Designing an antibody Fv against a twin-arginine translocation signal domain-containing protein

Target sequence: MKRREFLKKASTVATIGGVVATAGCIGGGGGLEIQSHRASSGMFGGLEIVGTAKNTSSRTLSYAQVEAVFYDSRGTQLESGFDNINNLGAGRTWEFSIPYLGFDESRVHSYEVFAR

Starting heavy and light chains, each numbered sequentially: VH: DVQLQESGPSLVKPSQTLSLTCSVTGDSITSGYYSWIRKFPGNRLEYMGYVKDDGSTNYNPSLKSRISITRDTSKNQYYLDLNSVTTEDTATYYCANNKDGYWGQGTLVTVSA VL: DIVLTQSPATLSVTPGNSVSLSCRASQSVSAYLHWYQQKSHESPRLLIKAASRLQSGIPSRFSGSGSGTDFTLSINSVETEDFGMYFCQQDRLKKLTFGGGTKLEIK

Backbone model:
Amino acid sequence: MKRREFLKKASTVATIGGVVATAGCIGGGGGLEIQSHRASSGMFGGLEIVGTAKNTSSRTLSYAQVEAVFYDSRGTQLESGFDNINNLGAGRTWEFSIPYLGFDESRVHSYEVFAR
Amino acid sequence: DVQLQESGPSLVKPSQTLSLTCSVTGDSITSGYYSWIRKFPGNRLEYMGYVKDDGSTNYNPSLKSRISITRDTSKNQYYLDLNSVTTEDTATYYCANNKDGYWGQGTLVTVSA
Amino acid sequence: DIVLTQSPATLSVTPGNSVSLSCRASQSVSAYLHWYQQKSHESPRLLIKAASRLQSGIPSRFSGSGSGTDFTLSINSVETEDFGMYFCQQDRLKKLTFGGGTKLEIK
């Protein structure tokens, strides 16, 4: 229950209070566009950020990455995490999943995601 | 600590439905992900599916038309039904809670005519 | 499907020596990689979750490392109780998969 309540709170806060850079060209790396993201509870417990990113270019991206940066309620930066994929074809959408790996999960208040 | 125990028949005939119960103590089955996993002869493990806190399920696509996972939160039990079994479904069946990594003792189910 | 390839299939070791077990994923699983031990006549137990997080109650001689496609389970100074099967498992995709296992046996 505590983990689930935290994730609902983090998702709500990330949508309302956190700076979520969701513009189509966030992170600007070679045509990778983040199209959706949300906080979720991982299957083995813990906070994760799940979402979708699209290769909007006409070429295969040999490497694509989404980074999540996490913050506490005062805006202090906490641990970051990432997910990546190789050989993302032109026009293809990738479902990413980024675990929070810090031991201070209860401090997490908001997050930002970046295409790299 | 969480304890899980599988129960059900040890022998099932081909084409029948395999039905198992997992009884859970020490945690609520609504507090995370609860799974069914099977181990075939030869030590190959296969993930079958889970039920999560809100009652929604996820199934291994290779089993999708044959598997059903349900639960009774008042008994703190969850269940596996696997339809139309064949001898290839002979395995040791485990229930498990994912977050703590506790598995039941396992129950061997043999599918034989 | 994400295929997890464990190597070696069998690893013989004299107690007191250290070993490393490999798990390689056919595509990135980020840190969504977990390690289990199964001794003879016992159920599997979780050792390491999220690549490197030691599960409560597991001896500190066990450690995990890696991210993406290449993962290692290390056992520092193997004890006689450590012999058995070791499996890796990923949950990056909805279809969870296990590796084929490494048998750790006495040399």

All structures and outcomes here were computed, and none was measured.

Round 1 paired heavy Ser31Trp with light Gln89Arg. The serine had no lasting target contact, while the glutamine lay against target Phe44. Predicted binding was far weaker, and the starting design stayed. The variant could not be placed reliably, perhaps because of added bulk or a charge beside Phe44.

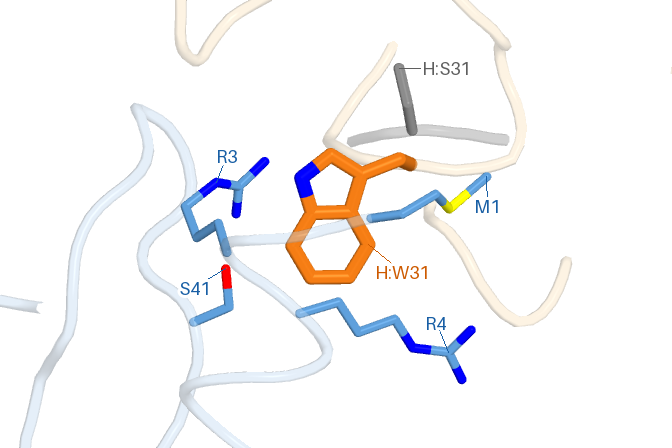
Heavy Ser31Trp, overlaid on the earlier pose near target Met1, Arg3, Arg4 and Ser41, with the old side chain gray, the new orange and the target's residues blue. Each close-up shows one of several predicted models, with close polar atoms joined by dashes; a bond that most other predictions lack is treated as absent in the text.

Round 2 combined heavy Tyr33Phe, at a contact with target Met43, and light Arg92Tyr, at a salt bridge with target Asp83. The variant was predicted to bind far better and became the running best. Heavy Phe33 still touched Met43, and light Tyr92 lay against Asp83 and hydrogen-bonded to it. Nearby, light Leu93 reached target Glu95, while light Lys94 met Met43 and formed a salt bridge with target Glu48. This broader grip by CDR-L3 may explain the gain.

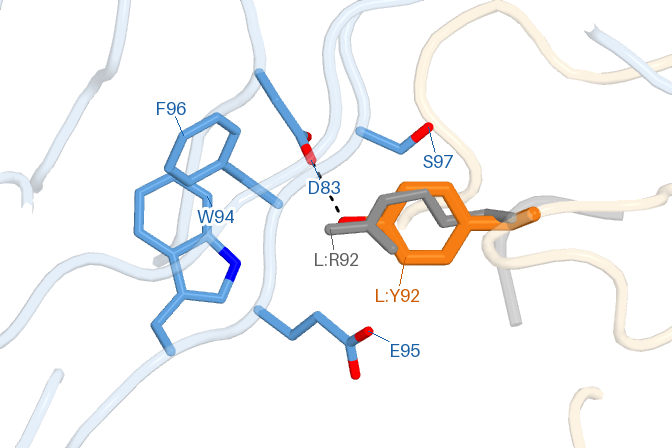
Light Arg92Tyr with target Asp83, Glu95 and Ser97.

Round 3 tried heavy Thr30Tyr and light Ser28Ile/Tyr32Thr. Heavy Thr30 made no regular contact, and light Ser28 grazed target Asn84. Light Tyr32 hydrogen-bonded to target Glu48 and Ser97 and rested against both and Pro99. The predicted effect was strongly negative. Heavy Tyr30 found no partner and light Ile28 settled against Asn84, but light Thr32 only brushed Pro99. Threonine was probably too short to replace the ring and its distant hydroxyl.

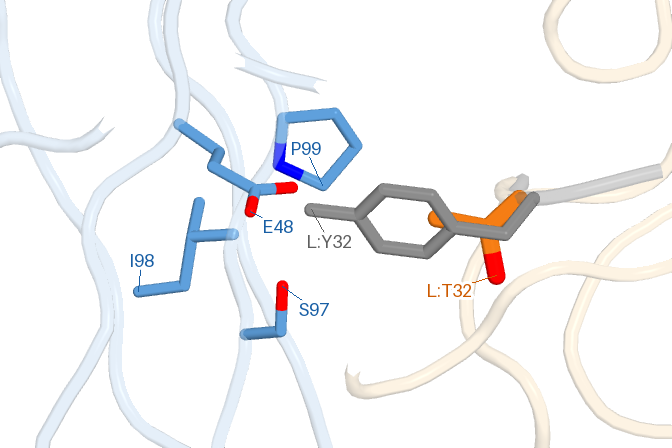
Light Tyr32Thr with target Glu48, Ser97 and Pro99.

Round 4 made heavy Thr30Asp, outside the contacts, and light Leu96Ile, against target Met43. Predicted binding was about the same, and neither edit was kept. Heavy Asp30 stayed uninvolved, and light Ile96 preserved the greasy contact, although heavy Asn98 and light Asp91 lost theirs with Met43. The two isomers seemed to serve similarly.

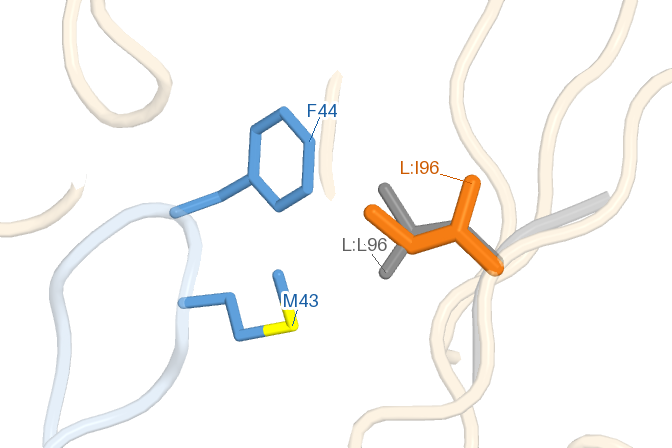
Light Leu96Ile with target Met43 and Phe44.

Round 5 joined heavy Tyr50Ser to light Tyr92Phe. The first tyrosine touched target Met43, and the second hydrogen-bonded to target Asp83. This pair was predicted to bind much worse. Heavy Ser50 scarcely reached Met43, and light Phe92 touched Asp83 and target Ser97 but had no hydroxyl for the bond. That lost bond, or a polar group near the methionine, may have outweighed new contacts elsewhere.

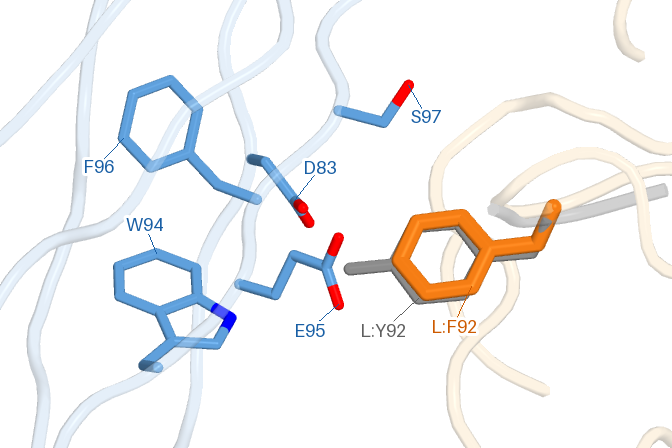
Light Tyr92Phe with target Asp83 and Ser97.

Round 6 introduced heavy Gly32Glu and light Tyr92Thr/Leu96Tyr. The glycine had no stable contact, the tyrosine bonded to target Asp83, and the leucine touched target Met43. Predicted binding was far weaker, with no trustworthy pose. Threonine may have fallen short of Asp83, or a ring may have crowded Met43.

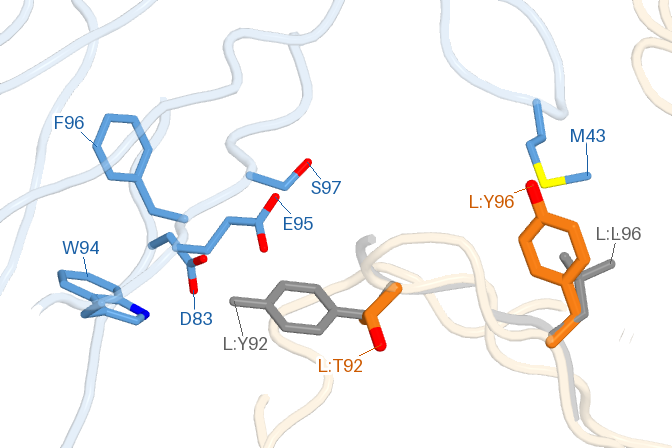
Light Tyr92Thr/Leu96Tyr, overlaid on the earlier pose near target Met43 and Asp83.

Round 7 brought heavy Lys99Gln, beside target Phe44, and light Leu96Ala, beside target Met43. The predicted effect was positive, and both edits entered the running best. Each new residue kept its partner. Heavy Phe33 added target Ser41 and Gly45, and heavy Tyr47 reached Met43, while a few contacts, including light Lys49's bond to the Phe44 backbone, disappeared. Removing a charge near the aromatic ring or letting the loop resettle could each have helped.

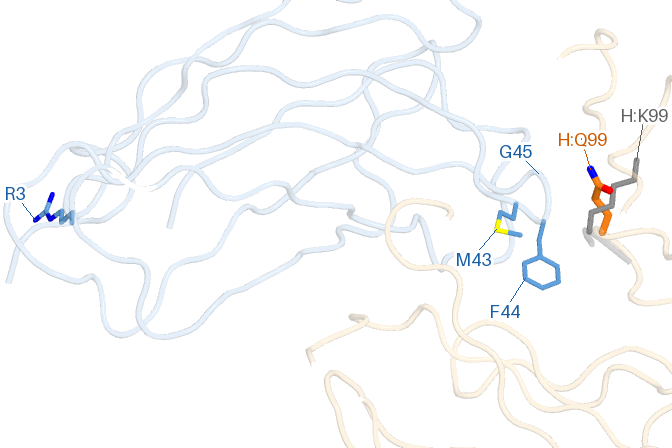
Heavy Lys99Gln with target Met43, Phe44 and Gly45.

Round 8 tested light Arg53Lys/Tyr92Arg. The arginine in CDR-L2 bonded to the backbone of target Leu101 and Gly102 and touched Phe103, while the tyrosine bonded to target Asp83. Predicted binding hardly changed, so the running best stood. Light Lys53 kept both backbone bonds, and light Arg92 formed a salt bridge with Asp83 and a bond to the target Glu95 backbone. Both positions apparently accepted another donor, which cautions against crediting round 2 to the tyrosine alone.

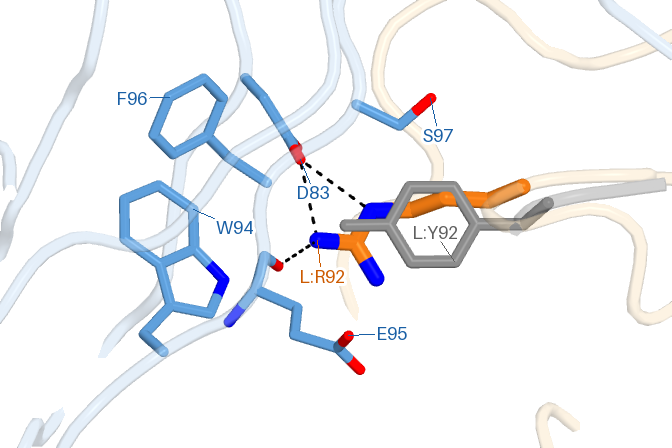
Light Tyr92Arg with target Asp83 and Glu95.

Round 9 combined heavy Asn98Trp with light His34Met/Lys95Ile. The asparagine in CDR-H3 bonded to the backbone of target Met43. It and the histidine flanked target Phe44, whereas the lysine had no consistent partner. The design was predicted to bind far worse, and its placement was uncertain. Tryptophan may have been too large for this site, though three edits shared the result.

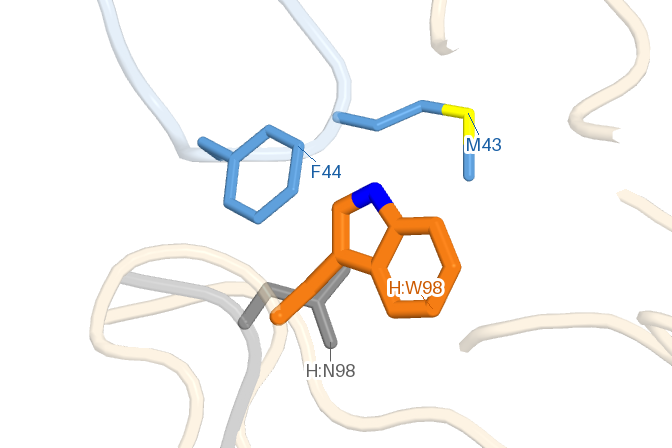
Heavy Asn98Trp, overlaid on the earlier pose near target Met43 and Phe44.

Round 10 made light Ala31Thr/Tyr32Leu in CDR-L1. The alanine touched target Leu101, and the tyrosine spanned target Glu48, Ser97 and Pro99. Predicted binding was much weaker. Light Thr31 retained Leu101, but light Leu32 kept only Pro99. As in round 3, the lost hydrogen bonds to Glu48 and Ser97 were the likely cost.

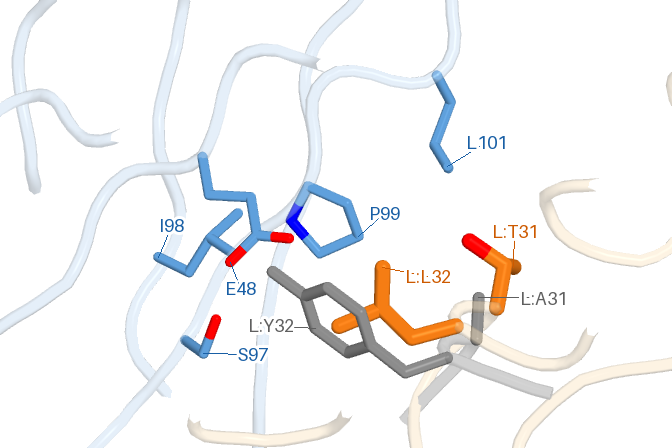
Light Ala31Thr/Tyr32Leu with target Glu48, Ser97, Pro99 and Leu101.

Round 11 tried heavy Tyr50Phe/Asn98Pro and light Asp91Leu. All three old residues contacted target Met43, and the latter two also met target Phe44. The predicted effect was heavily negative, and no dependable pose emerged. Proline could not supply asparagine's side-chain bond and may have distorted CDR-H3, but the other edits could also have mattered.

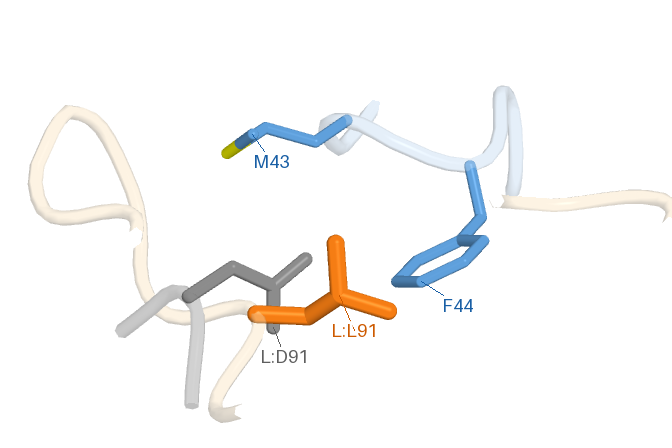
Light Asp91Leu, overlaid on the earlier pose near target Met43 and Phe44.

Round 12 changed CDR-L3 with light Gln89Thr/Tyr92Val. The glutamine now only grazed target Phe44, while the tyrosine bonded to target Asp83 and touched Ser97. Binding was predicted to be far worse, without a credible pose. Valine offered Asp83 no donor, which was one plausible cause.

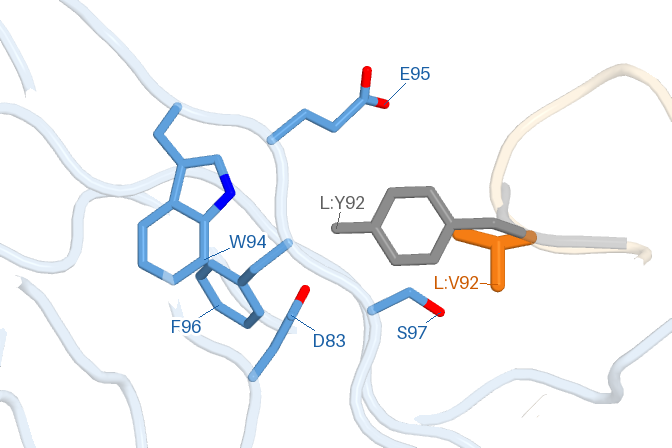
Light Tyr92Val, overlaid on the earlier pose near target Asp83 and Ser97.

Round 13 combined heavy Tyr50Lys with light Arg53Lys/Ala96Val. The tyrosine and alanine touched target Met43, and the arginine held the backbone of target Leu101 and Gly102. Predicted binding was far weaker. Light Val96 kept Met43, and light Lys53 bonded to the backbone of target Tyr100 and Gly102, but heavy Lys50 made only a glancing contact with Met43. A charge near that nonpolar side chain was the likeliest problem.

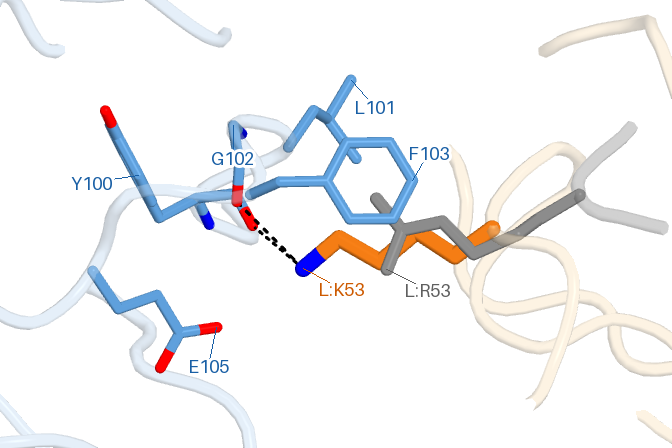
Light Arg53Lys with target Tyr100, Leu101, Gly102 and Phe103.

Round 14 paired heavy Asn98Val with light Arg53Lys. The old residues bonded to the target backbone, at Met43 and at Leu101 and Gly102 respectively. The variant was predicted to bind worse. Light Lys53 again found Tyr100 and Gly102, while heavy Val98 touched target Phe44 but lost the Met43 bond. Since the lysine seemed tolerated in round 8, suspicion fell on the valine.

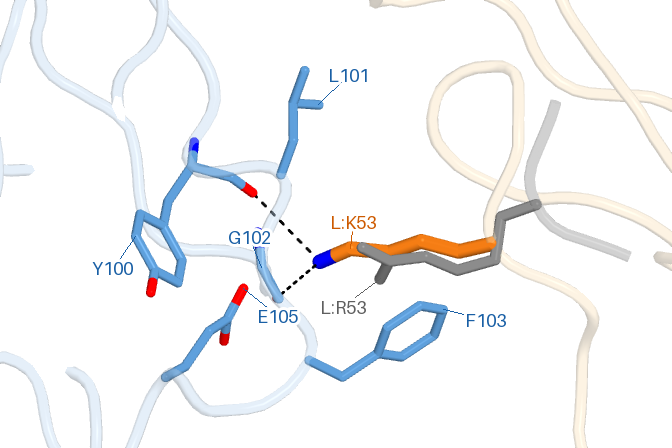
Light Arg53Lys with target Tyr100, Gly102 and Phe103.

Round 15 made heavy Tyr50Asp, at target Met43, and light Leu93Phe, at target Glu95 and Ser97. The predicted effect was strongly negative. Light Phe93 added target Phe96 to its contacts, but heavy Asp50 hardly met Met43. Light Ala96 also lost Met43, and light Lys94 lost a bond to the target Ser41 backbone. A charge at heavy position 50 again looked costly, though the larger ring might have shifted CDR-L3.

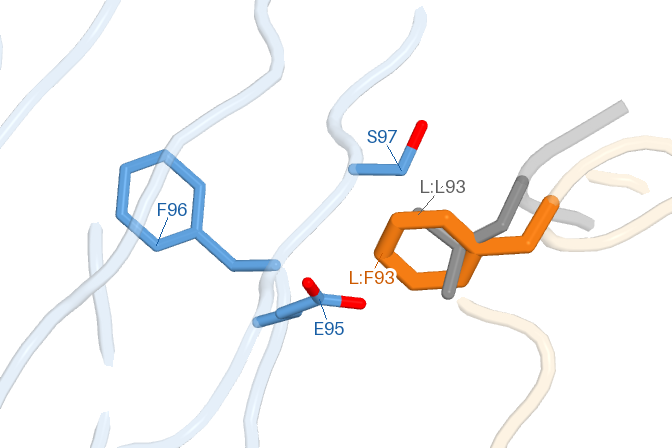
Light Leu93Phe with target Glu95, Phe96 and Ser97.

Round 16 introduced heavy Tyr50Gly and light Tyr92His/Ala96Ile. Heavy Tyr50 and light Ala96 touched target Met43, and light Tyr92 bonded to target Asp83. Predicted binding was stronger, making this the running best. Heavy Gly50 made no lasting contact, light His92 kept the Asp83 bond, and light Ile96 reached both Met43 and target Phe44. Light Ser28 and Ser30 gained bonds to target Asn84 and the Phe82 backbone. The heavy tyrosine was therefore dispensable here, perhaps because glycine left room without adding a polar side chain while isoleucine supplied nonpolar contact.

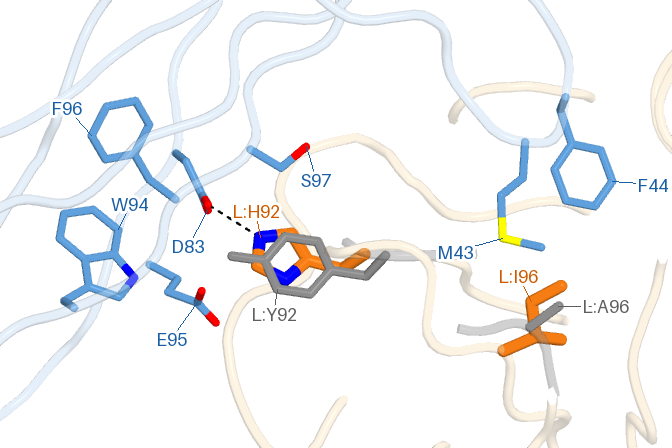
Light Tyr92His/Ala96Ile with target Met43, Phe44 and Asp83.

Round 17 tested heavy Asn98Ser and light Tyr32Asp. The asparagine bonded to the target Met43 backbone, and the tyrosine to target Glu48 and Ser97. The design was predicted to bind far worse and had no reliable pose. Serine may have been too short, and aspartate may have been repelled by Glu48.

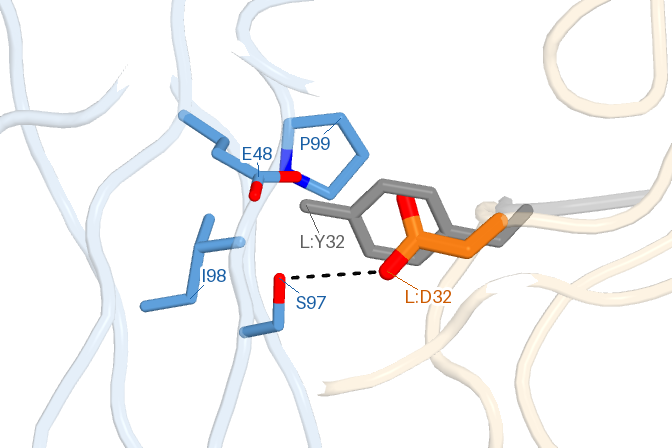
Light Tyr32Asp, overlaid on the earlier pose near target Glu48, Ser97 and Pro99.

The best design overall came from round 16 and differed from the start by heavy Tyr33Phe/Tyr50Gly/Lys99Gln and light Arg92His/Leu96Ile. It was predicted to bind far better than the start, with a confidently modelled interface.

Final sequences: VH: DVQLQESGPSLVKPSQTLSLTCSVTGDSITSGFYSWIRKFPGNRLEYMGGVKDDGSTNYNPSLKSRISITRDTSKNQYYLDLNSVTTEDTATYYCANNQDGYWGQGTLVTVSA VL: DIVLTQSPATLSVTPGNSVSLSCRASQSVSAYLHWYQQKSHESPRLLIKAASRLQSGIPSRFSGSGSGTDFTLSINSVETEDFGMYFCQQDHLKKITFGGGTKLEIK

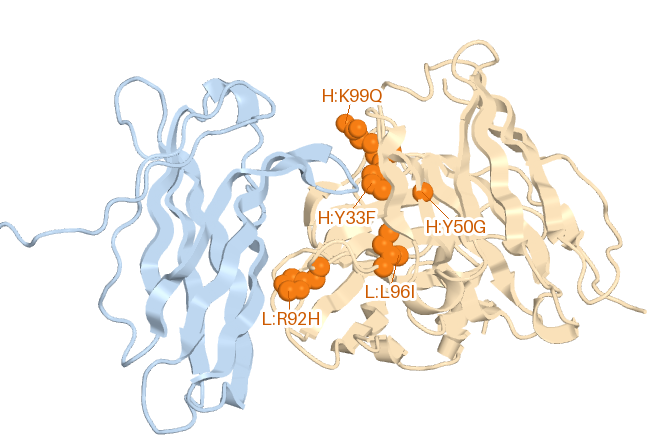
The final complex, with the target pale blue, the binder pale orange and side chains that differ from the start as orange spheres.

The predictions favored enclosing the target's Met43 and Phe44 loop with largely uncharged residues: phenylalanine at heavy 33, glutamine at heavy 99, a modest aliphatic residue at light 96, and asparagine at heavy 98 for its backbone bond. On the target's strands they favored tyrosine at light 32 for Glu48, Ser97 and Pro99, lysine at light 94 for Glu48, and a donor able to reach Asp83 from light 92, whether histidine, tyrosine or arginine. Either arginine or lysine appeared to suit light 53, beside target Phe103.

They disfavored replacing light Tyr32, heavy Asn98 or light Gln89, putting short or nonpolar residues at light 92, and placing serine or a charge at heavy 50. Because every round changed several residues, these preferences remained inferences, firmest where different substitutions pointed the same way.